Designing a minibinder against a bacterial fumarylacetoacetase-like protein

The target is a bacterial fumarylacetoacetase-like C-terminal domain-containing protein: MKCICIGRNYGEHARELGNAAPDEPIFFLKPFTAIAHPGRPLKLPTHLGTIHHELELVCVLDAYAKDIPATMAAGMISAYTLGLDLTARDIQNDLKARGLPWEKAKAFDDSAVIGDVHLPMTSATDLQGFRIELLRNGTLVQRGRTRDMIFPVPELIAHVSRFITIEPGDLLFTGTPAGVGPIAAGDTLEGLLDGKRMLRLSVE

The starting design is a 75-residue minibinder: GKERRVRQLLEGLENRQELFVKRIERLLRDREDPNPDGDPDYVPPSLEEIARLIERHARQVAEDLDFIARVARSR

Modelled complex:
Amino acid sequence: MKCICIGRNYGEHARELGNAAPDEPIFFLKPFTAIAHPGRPLKLPTHLGTIHHELELVCVLDAYAKDIPATMAAGMISAYTLGLDLTARDIQNDLKARGLPWEKAKAFDDSAVIGDVHLPMTSATDLQGFRIELLRNGTLVQRGRTRDMIFPVPELIAHVSRFITIEPGDLLFTGTPAGVGPIAAGDTLEGLLDGKRMLRLSVE
Amino acid sequence: GKERRVRQLLEGLENRQELFVKRIERLLRDREDPNPDGDPDYVPPSLEEIARLIERHARQVAEDLDFIARVARSR
Repeated sequence: MKCICIGRNYGEHARELGNAAPDEPIFFLKPFTAIAHPGRPLKLPTHLGTIHHELELVCVLDAYAKDIPATMAAGMISAYTLGLDLTARDIQNDLKARGLPWEKAKAFDDSAVIGDVHLPMTSATDLQGFRIELLRNGTLVQRGRTRDMIFPVPELIAHVSRFITIEPGDLLFTGTPAGVGPIAAGDTLEGLLDGKRMLRLSVE
Repeated sequence: GKERRVRQLLEGLENRQELFVKRIERLLRDREDPNPDGDPDYVPPSLEEIARLIERHARQVAEDLDFIARVARSR
């Protein structure tokens, strides 16, 4: 079981600057130990500096796959929810500037928050048809529309399967829209999918 | 059997095409009547960005069809 996390999958920044979309998906992994324990308040690490939220549509994968085409990928998804790809932003910026791997900034304990409400995937489900929103202490801080993804979910799965084996229980974090920002002790975060609360997190 | 696998793959491709058309229609609507959510910072994709999405989708469909043809021929 692992978290497969997609980077730069929303084109708001590229559109504003006139840049072309990435030619292929960018991904990294969070290990099983990064998954936050459900039902417990999140303790922020004291030595990683500022932690940012990154709201993402999360797909639960329920089959083995390697080298599969996109047409097979939708059948691998059993459920979807929202999650937070928590990021130590200052560390990430330093690692980027030095050309170093990002695990210290992305893969720390409790850095993958998974929503407590999962909805079943059905033949009628359109994963590119959702509005996702994050509230911090009741205030909207991120909003995105999954139709704005550069790569739709089946293409993400197909691409990843060319490089690593996908296994039952793997979680796909599909990228974050604009509006990333800090979280702090005392915060309450709520993730909404088309207005339905999928995620609730208390930060200690 | 092989026929069932080919049929299932074709059904998957058909569904992806339907969802893709719906997605493009929504993006075009965003350009015509932007910001139904009241988000002043939202900028819908340009027509150039939409064209690139269409081009990428065409390449993915070609890959899917090639795979389906290989399944039909052997395994």

Every structure and outcome here is computed, not measured. The binder lays two helices and their connecting loop against the target. The first helix runs from the target's Thr71 toward its Arg147, the loop meets Arg131 and Arg145, and the second helix returns past Ile150 and Glu155 to Met72.

1. Binder Arg23 lies against target Gln128 and Arg147 and hydrogen-bonds to the backbone of Arg147 and Met149, while binder Pro45 grazes target Asp148. Verdict on R23H/P45F? Result: strongly detrimental in the prediction. No reliable pose emerges. Histidine may be too short to reach that backbone, though the bulky phenylalanine could also be responsible.

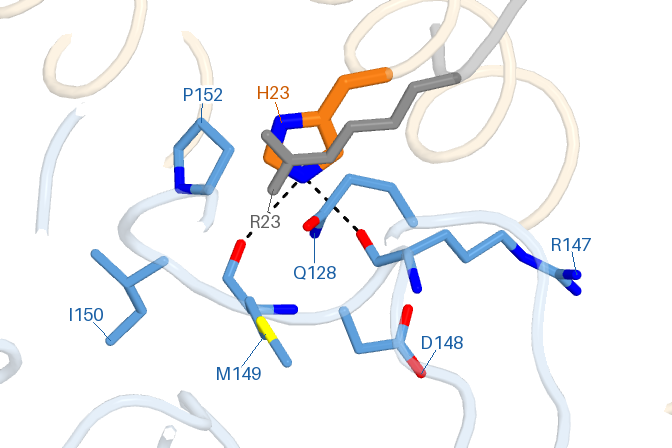
R23H near target Gln128, Arg147 and Met149, with the old side chain gray, the new one orange and target residues blue. Throughout, dashed lines are the polar contacts of just the one model drawn; the description keeps to bonds found in a majority of the models.

2. Binder Asp37 forms salt bridges with target Arg131 and Arg145, and binder Arg56 touches target Phe151 and hydrogen-bonds to the Pro22 backbone. Does the D37E/R56M mutant lose affinity? Result: yes, predicted affinity falls steeply. Glu37 keeps the bridges, and Met56 rests on target Ile150 and Phe151 without the hydrogen bond. These modest changes do not readily explain the drop.

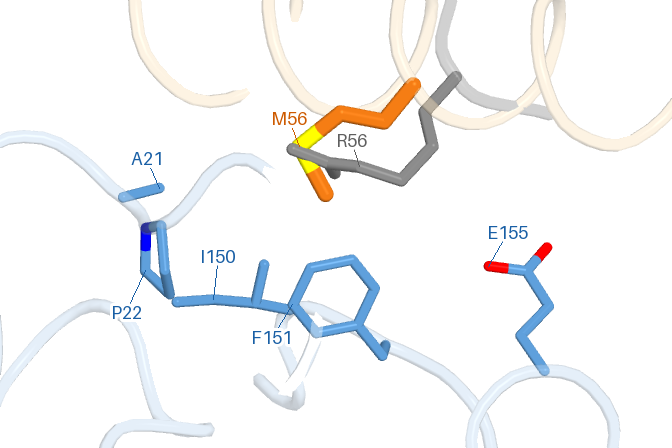
R56M near target Pro22, Ile150 and Phe151.

3. Binder Arg26 leans on target Arg147, and binder Asp37 pairs with target arginines. True or false: R26K/D37R would boost affinity. Result: false; computed affinity goes far down. The binder finds no convincing placement, plausibly because Arg37 brings positive charge to an already positive patch.

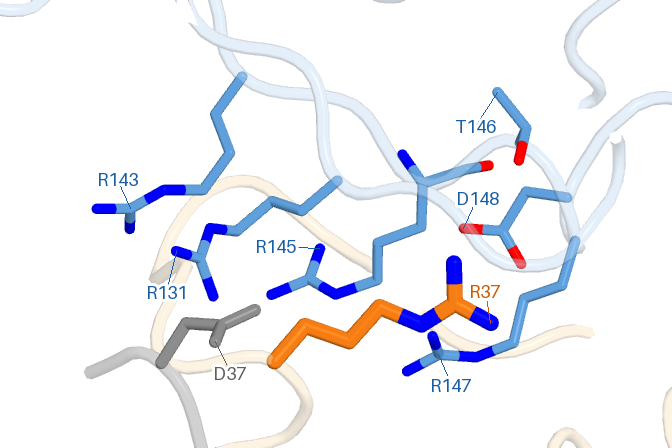
D37R, overlaid on the earlier pose, near target Arg131, Arg145 and Arg147.

4. Binder Pro44 has no lasting target contact, whereas binder Arg56 reaches target Pro22 and Phe151. If P44D/R56Y were made, would it lose grip? Result: yes, its modelled grip loosens greatly. The docking is uncertain. Losing proline may relax the loop, or tyrosine may fit poorly where a flexible arginine lay.

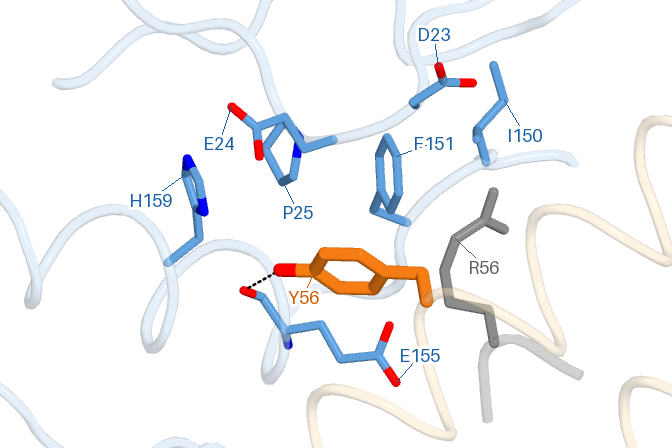
R56Y near target Ile150, Phe151 and Glu155.

5. Binder Asn15 makes no steady contact, and binder Gln60 packs against target Glu155. Verdict on N15R/Q60V? Result: predicted to be highly beneficial, so this becomes the running best. The binder's new Arg15 hydrogen-bonds to the target's Ser123 backbone, and Val60 still meets Glu155, although binder Arg56 releases target Pro22. Arginine's longer reach may help, but valine's share cannot be separated.

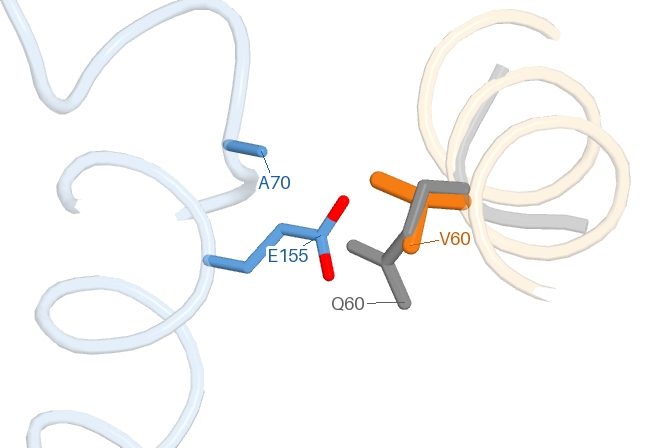
Q60V near target Ala70 and Glu155.

6. In the running best, binder Arg16 touches target Ala70 and pairs with Glu155, while binder Asp37 bridges to target Arg145 and Arg147. Does R16V/D37F lose affinity? Result: yes, a large loss is predicted. No dependable complex appears, perhaps because neither hydrophobic replacement can form a salt bridge.

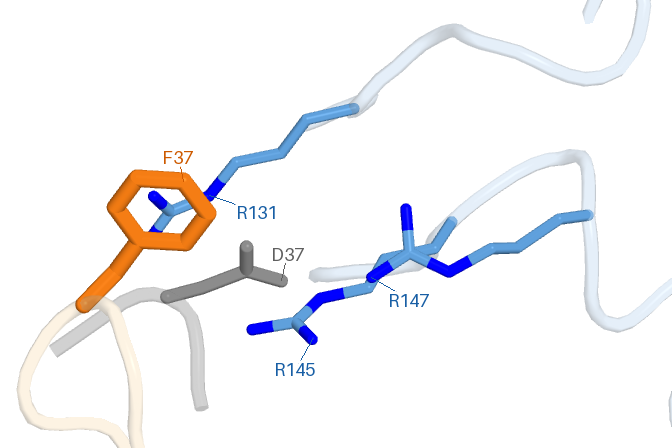
D37F near target Arg131, Arg145 and Arg147.

7. Binder Ala58 has no regular target partner, and binder Val60 sits against target Glu155. True or false: A58G/V60T would boost affinity. Result: true, predicted affinity goes up, and both mutations join the running best. Gly58 stays clear of the target and Thr60 packs as valine did, so the contacts leave the gain unexplained. A hydroxyl may simply be a better neighbor for glutamate.

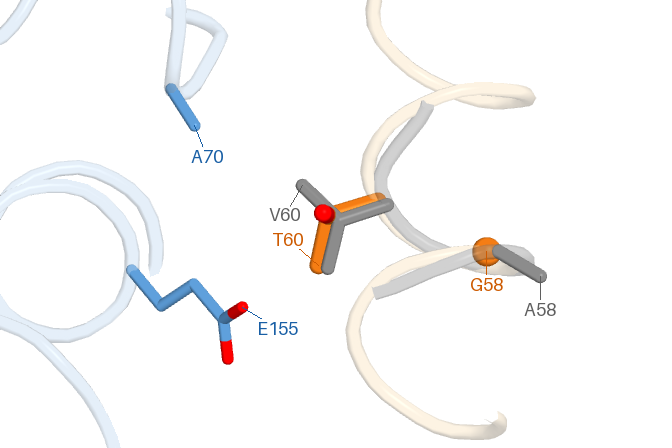
V60T and A58G, with target Ala70 and Glu155.

8. Binder Arg16 now rests on target Ala70, and binder Glu49 forms a salt bridge with the target's Arg15. If R16N/E49Q were made, would it lose grip? Result: yes, its grip is expected to loosen. Asn16 hydrogen-bonds to the target's Ala70 backbone and touches Pro154, but Gln49 only brushes its arginine partner. The lost charge pair may outweigh the additions, though contacts shift elsewhere too.

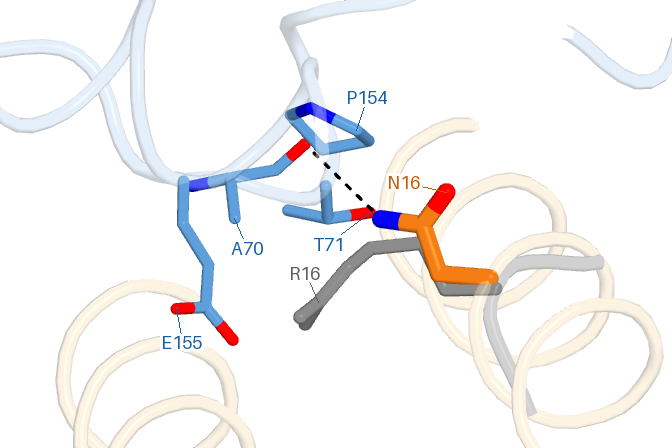
R16N near target Ala70, Pro154 and Glu155.

9. Binder Leu13 hydrogen-bonds through its backbone to target Thr71, and binder Asp39 pairs with target Arg143 and Arg145. Verdict on L13R/D39N? Result: severely detrimental, as computed. The pose cannot be trusted. Asparagine gives up the charge that suits those arginines, while replacing leucine might disturb the first helix's packing.

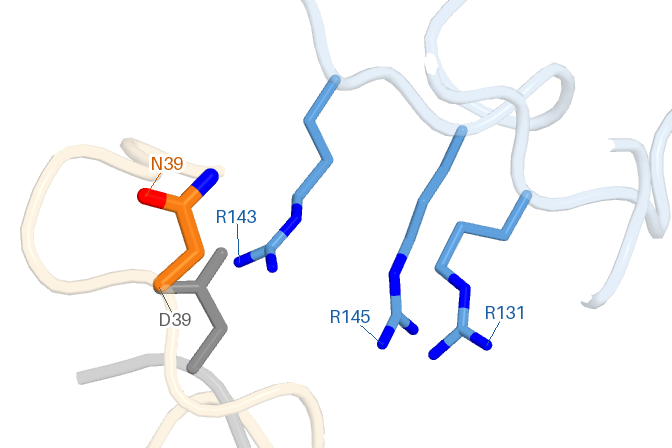
D39N near target Arg131, Arg143 and Arg145.

10. Binder Asp64 hydrogen-bonds to the backbone of target Ala70 and Thr71, and binder Phe67 packs against target Pro69 and Met72. Does D64P/F67P lose affinity? Result: yes, predicted affinity drops sharply. Pro64 just skims target Pro69, Pro67 has no stable contact, and binder Leu9 and Leu13 lose their bonds to target Thr71. The prolines probably distort the second helix, besides removing useful side chains.

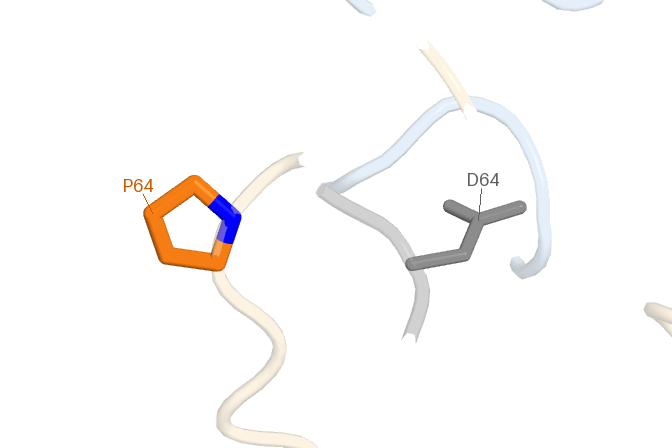
D64P, with the old binder overlaid on the new pose and no target residue near enough to draw.

11. Binder Leu19 lies on target Asp126, and binder Leu53 on target Ile150. True or false: L19K/L53Y would boost affinity. Result: false; modelled affinity goes down. Both contacts persist, and Lys19 adds hydrogen bonds to the backbone of target Ser123 and Thr125. However, the binder's Arg15 loses its own bonds to Ser123 and Ala124, suggesting that the basic side chains compete for this loop.

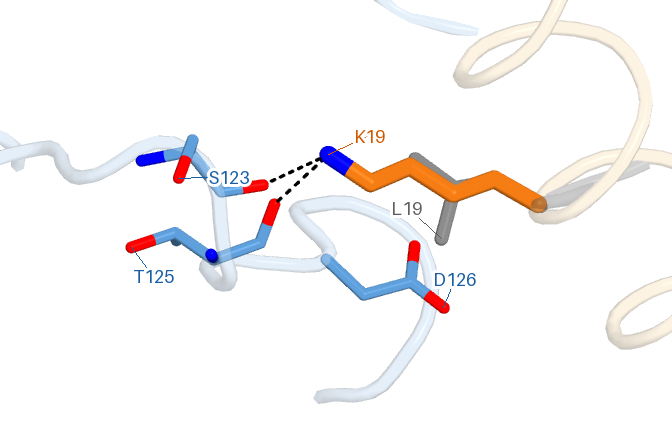
L19K near target Ser123, Thr125 and Asp126.

12. Binder Tyr42 packs against target Arg145 and Asp148 and hydrogen-bonds to the latter, while binder Leu53 covers target Ile150. If Y42F/L53V were made, would it lose grip? Result: yes, the predicted grip is much weaker. No clear binding mode remains. Phenylalanine lacks the hydrogen-bonding hydroxyl and valine has less reach, so either could matter.

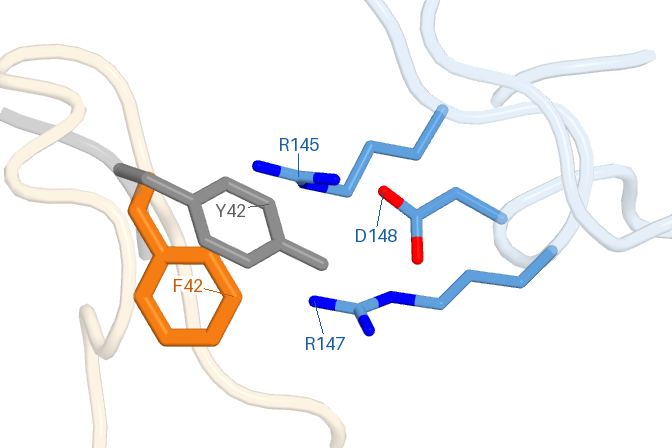
Y42F near target Arg145, Arg147 and Asp148.

13. Binder Arg26 touches target Arg147 despite their like charges, and binder Leu53 contacts target Ile150. Verdict on R26F/L53W? Result: very detrimental in the model. Phe26 keeps its contact, and Trp53 spreads across target Asp148, Met149 and Ile150. New salt bridges form elsewhere, but binder Asp37 loses target Arg147 and binder Asp39 loses target Arg145. The added bulk may push the loop out of register.

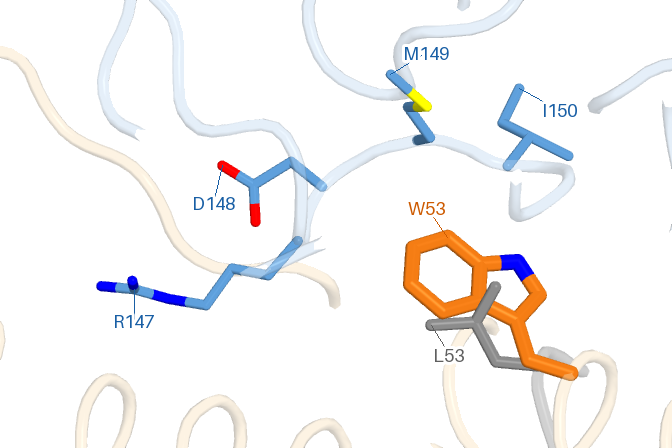
L53W near target Asp148, Met149 and Ile150.

14. Binder Arg23 bonds to the backbone of target Arg147 and Met149, and binder Asp37 engages target Arg131, Arg145 and Arg147. Does R23M/D37E lose affinity? Result: yes, the computed loss is large. The binder's position is unresolved. Methionine cannot donate arginine's hydrogen bonds, but glutamate is also suspect, having featured in mutant 2.

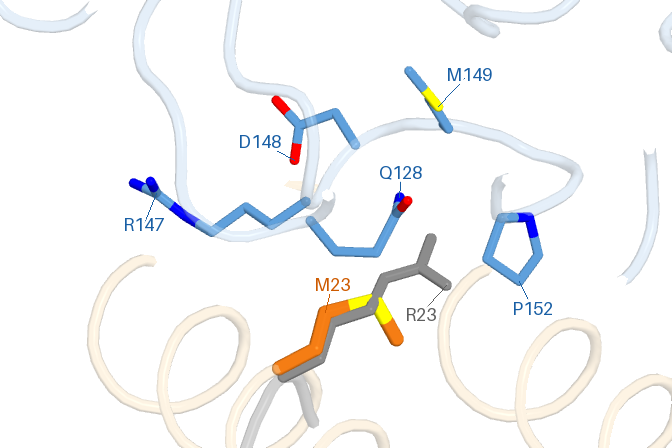
R23M, overlaid on the earlier pose, near target Gln128, Arg147 and Met149.

15. Binder Leu19 meets target Asp126, and binder Tyr42 sits against target Arg145 and Asp148. True or false: L19Y/Y42I would boost affinity. Result: false; expected affinity plunges. The prediction settles on no arrangement. Isoleucine offers neither ring nor hydroxyl, and Tyr19 may crowd the target.

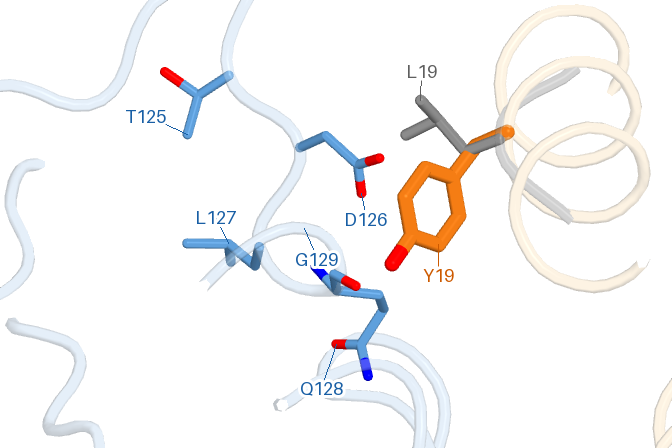
L19Y, overlaid on the earlier pose, near target Thr125, Asp126 and Gln128.

16. Binder Pro45 now packs against target Asp148, and binder Arg56 against target Phe151. If P45Y/R56Y were made, would it lose grip? Result: yes, its predicted grip slackens drastically. There is no credible pose. Aromatic rings may fit poorly at either position, as mutants 1 and 4 also hint.

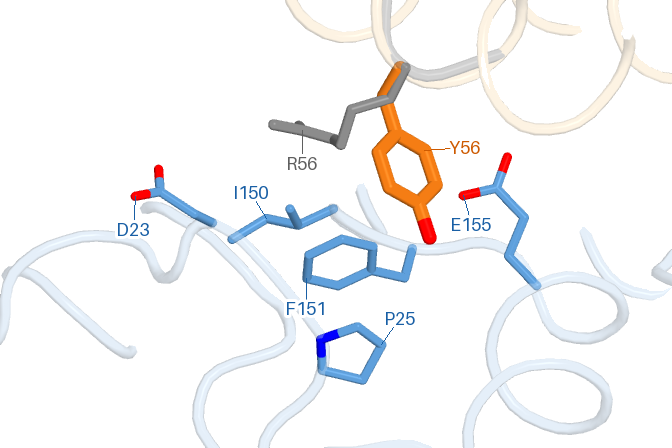
R56Y, overlaid on the earlier pose, near target Ile150, Phe151 and Glu155.

The overall best is mutant 7, which carries N15R/A58G/Q60T relative to the start and is predicted to bind far better, with a confidently modelled interface: GKERRVRQLLEGLERRQELFVKRIERLLRDREDPNPDGDPDYVPPSLEEIARLIERHGRTVAEDLDFIARVARSR

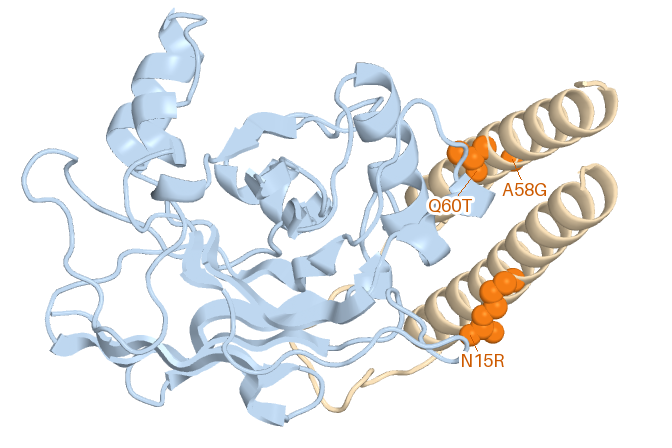
The final complex, with the target pale blue, the binder pale orange and side chains that differ from the start as orange spheres.

What does this target want? Mutations always came in pairs, so preferences at single positions are inferences. The predictions favor binder aspartates at 37 and 39 facing the target's arginine patch (Arg131, Arg143, Arg145 and Arg147), supported by binder Asp30, and binder Glu49 opposite the target's Arg15. They favor hydrogen bonds to exposed target backbone, made by binder Arg15 near Ser123, binder Arg23 near Met149 and binder Asp64 near Thr71. Threonine suits position 60, beside target Glu155.

For packing, they favor binder Tyr42 with its hydroxyl toward target Asp148, leucines at 19 and 53, Arg56 against target Phe151, and Phe67 against target Pro69 and Met72. They weigh against neutralizing or reversing the loop's negative charges, putting prolines in the second helix, and adding aromatic bulk at binder positions 45, 53 or 56.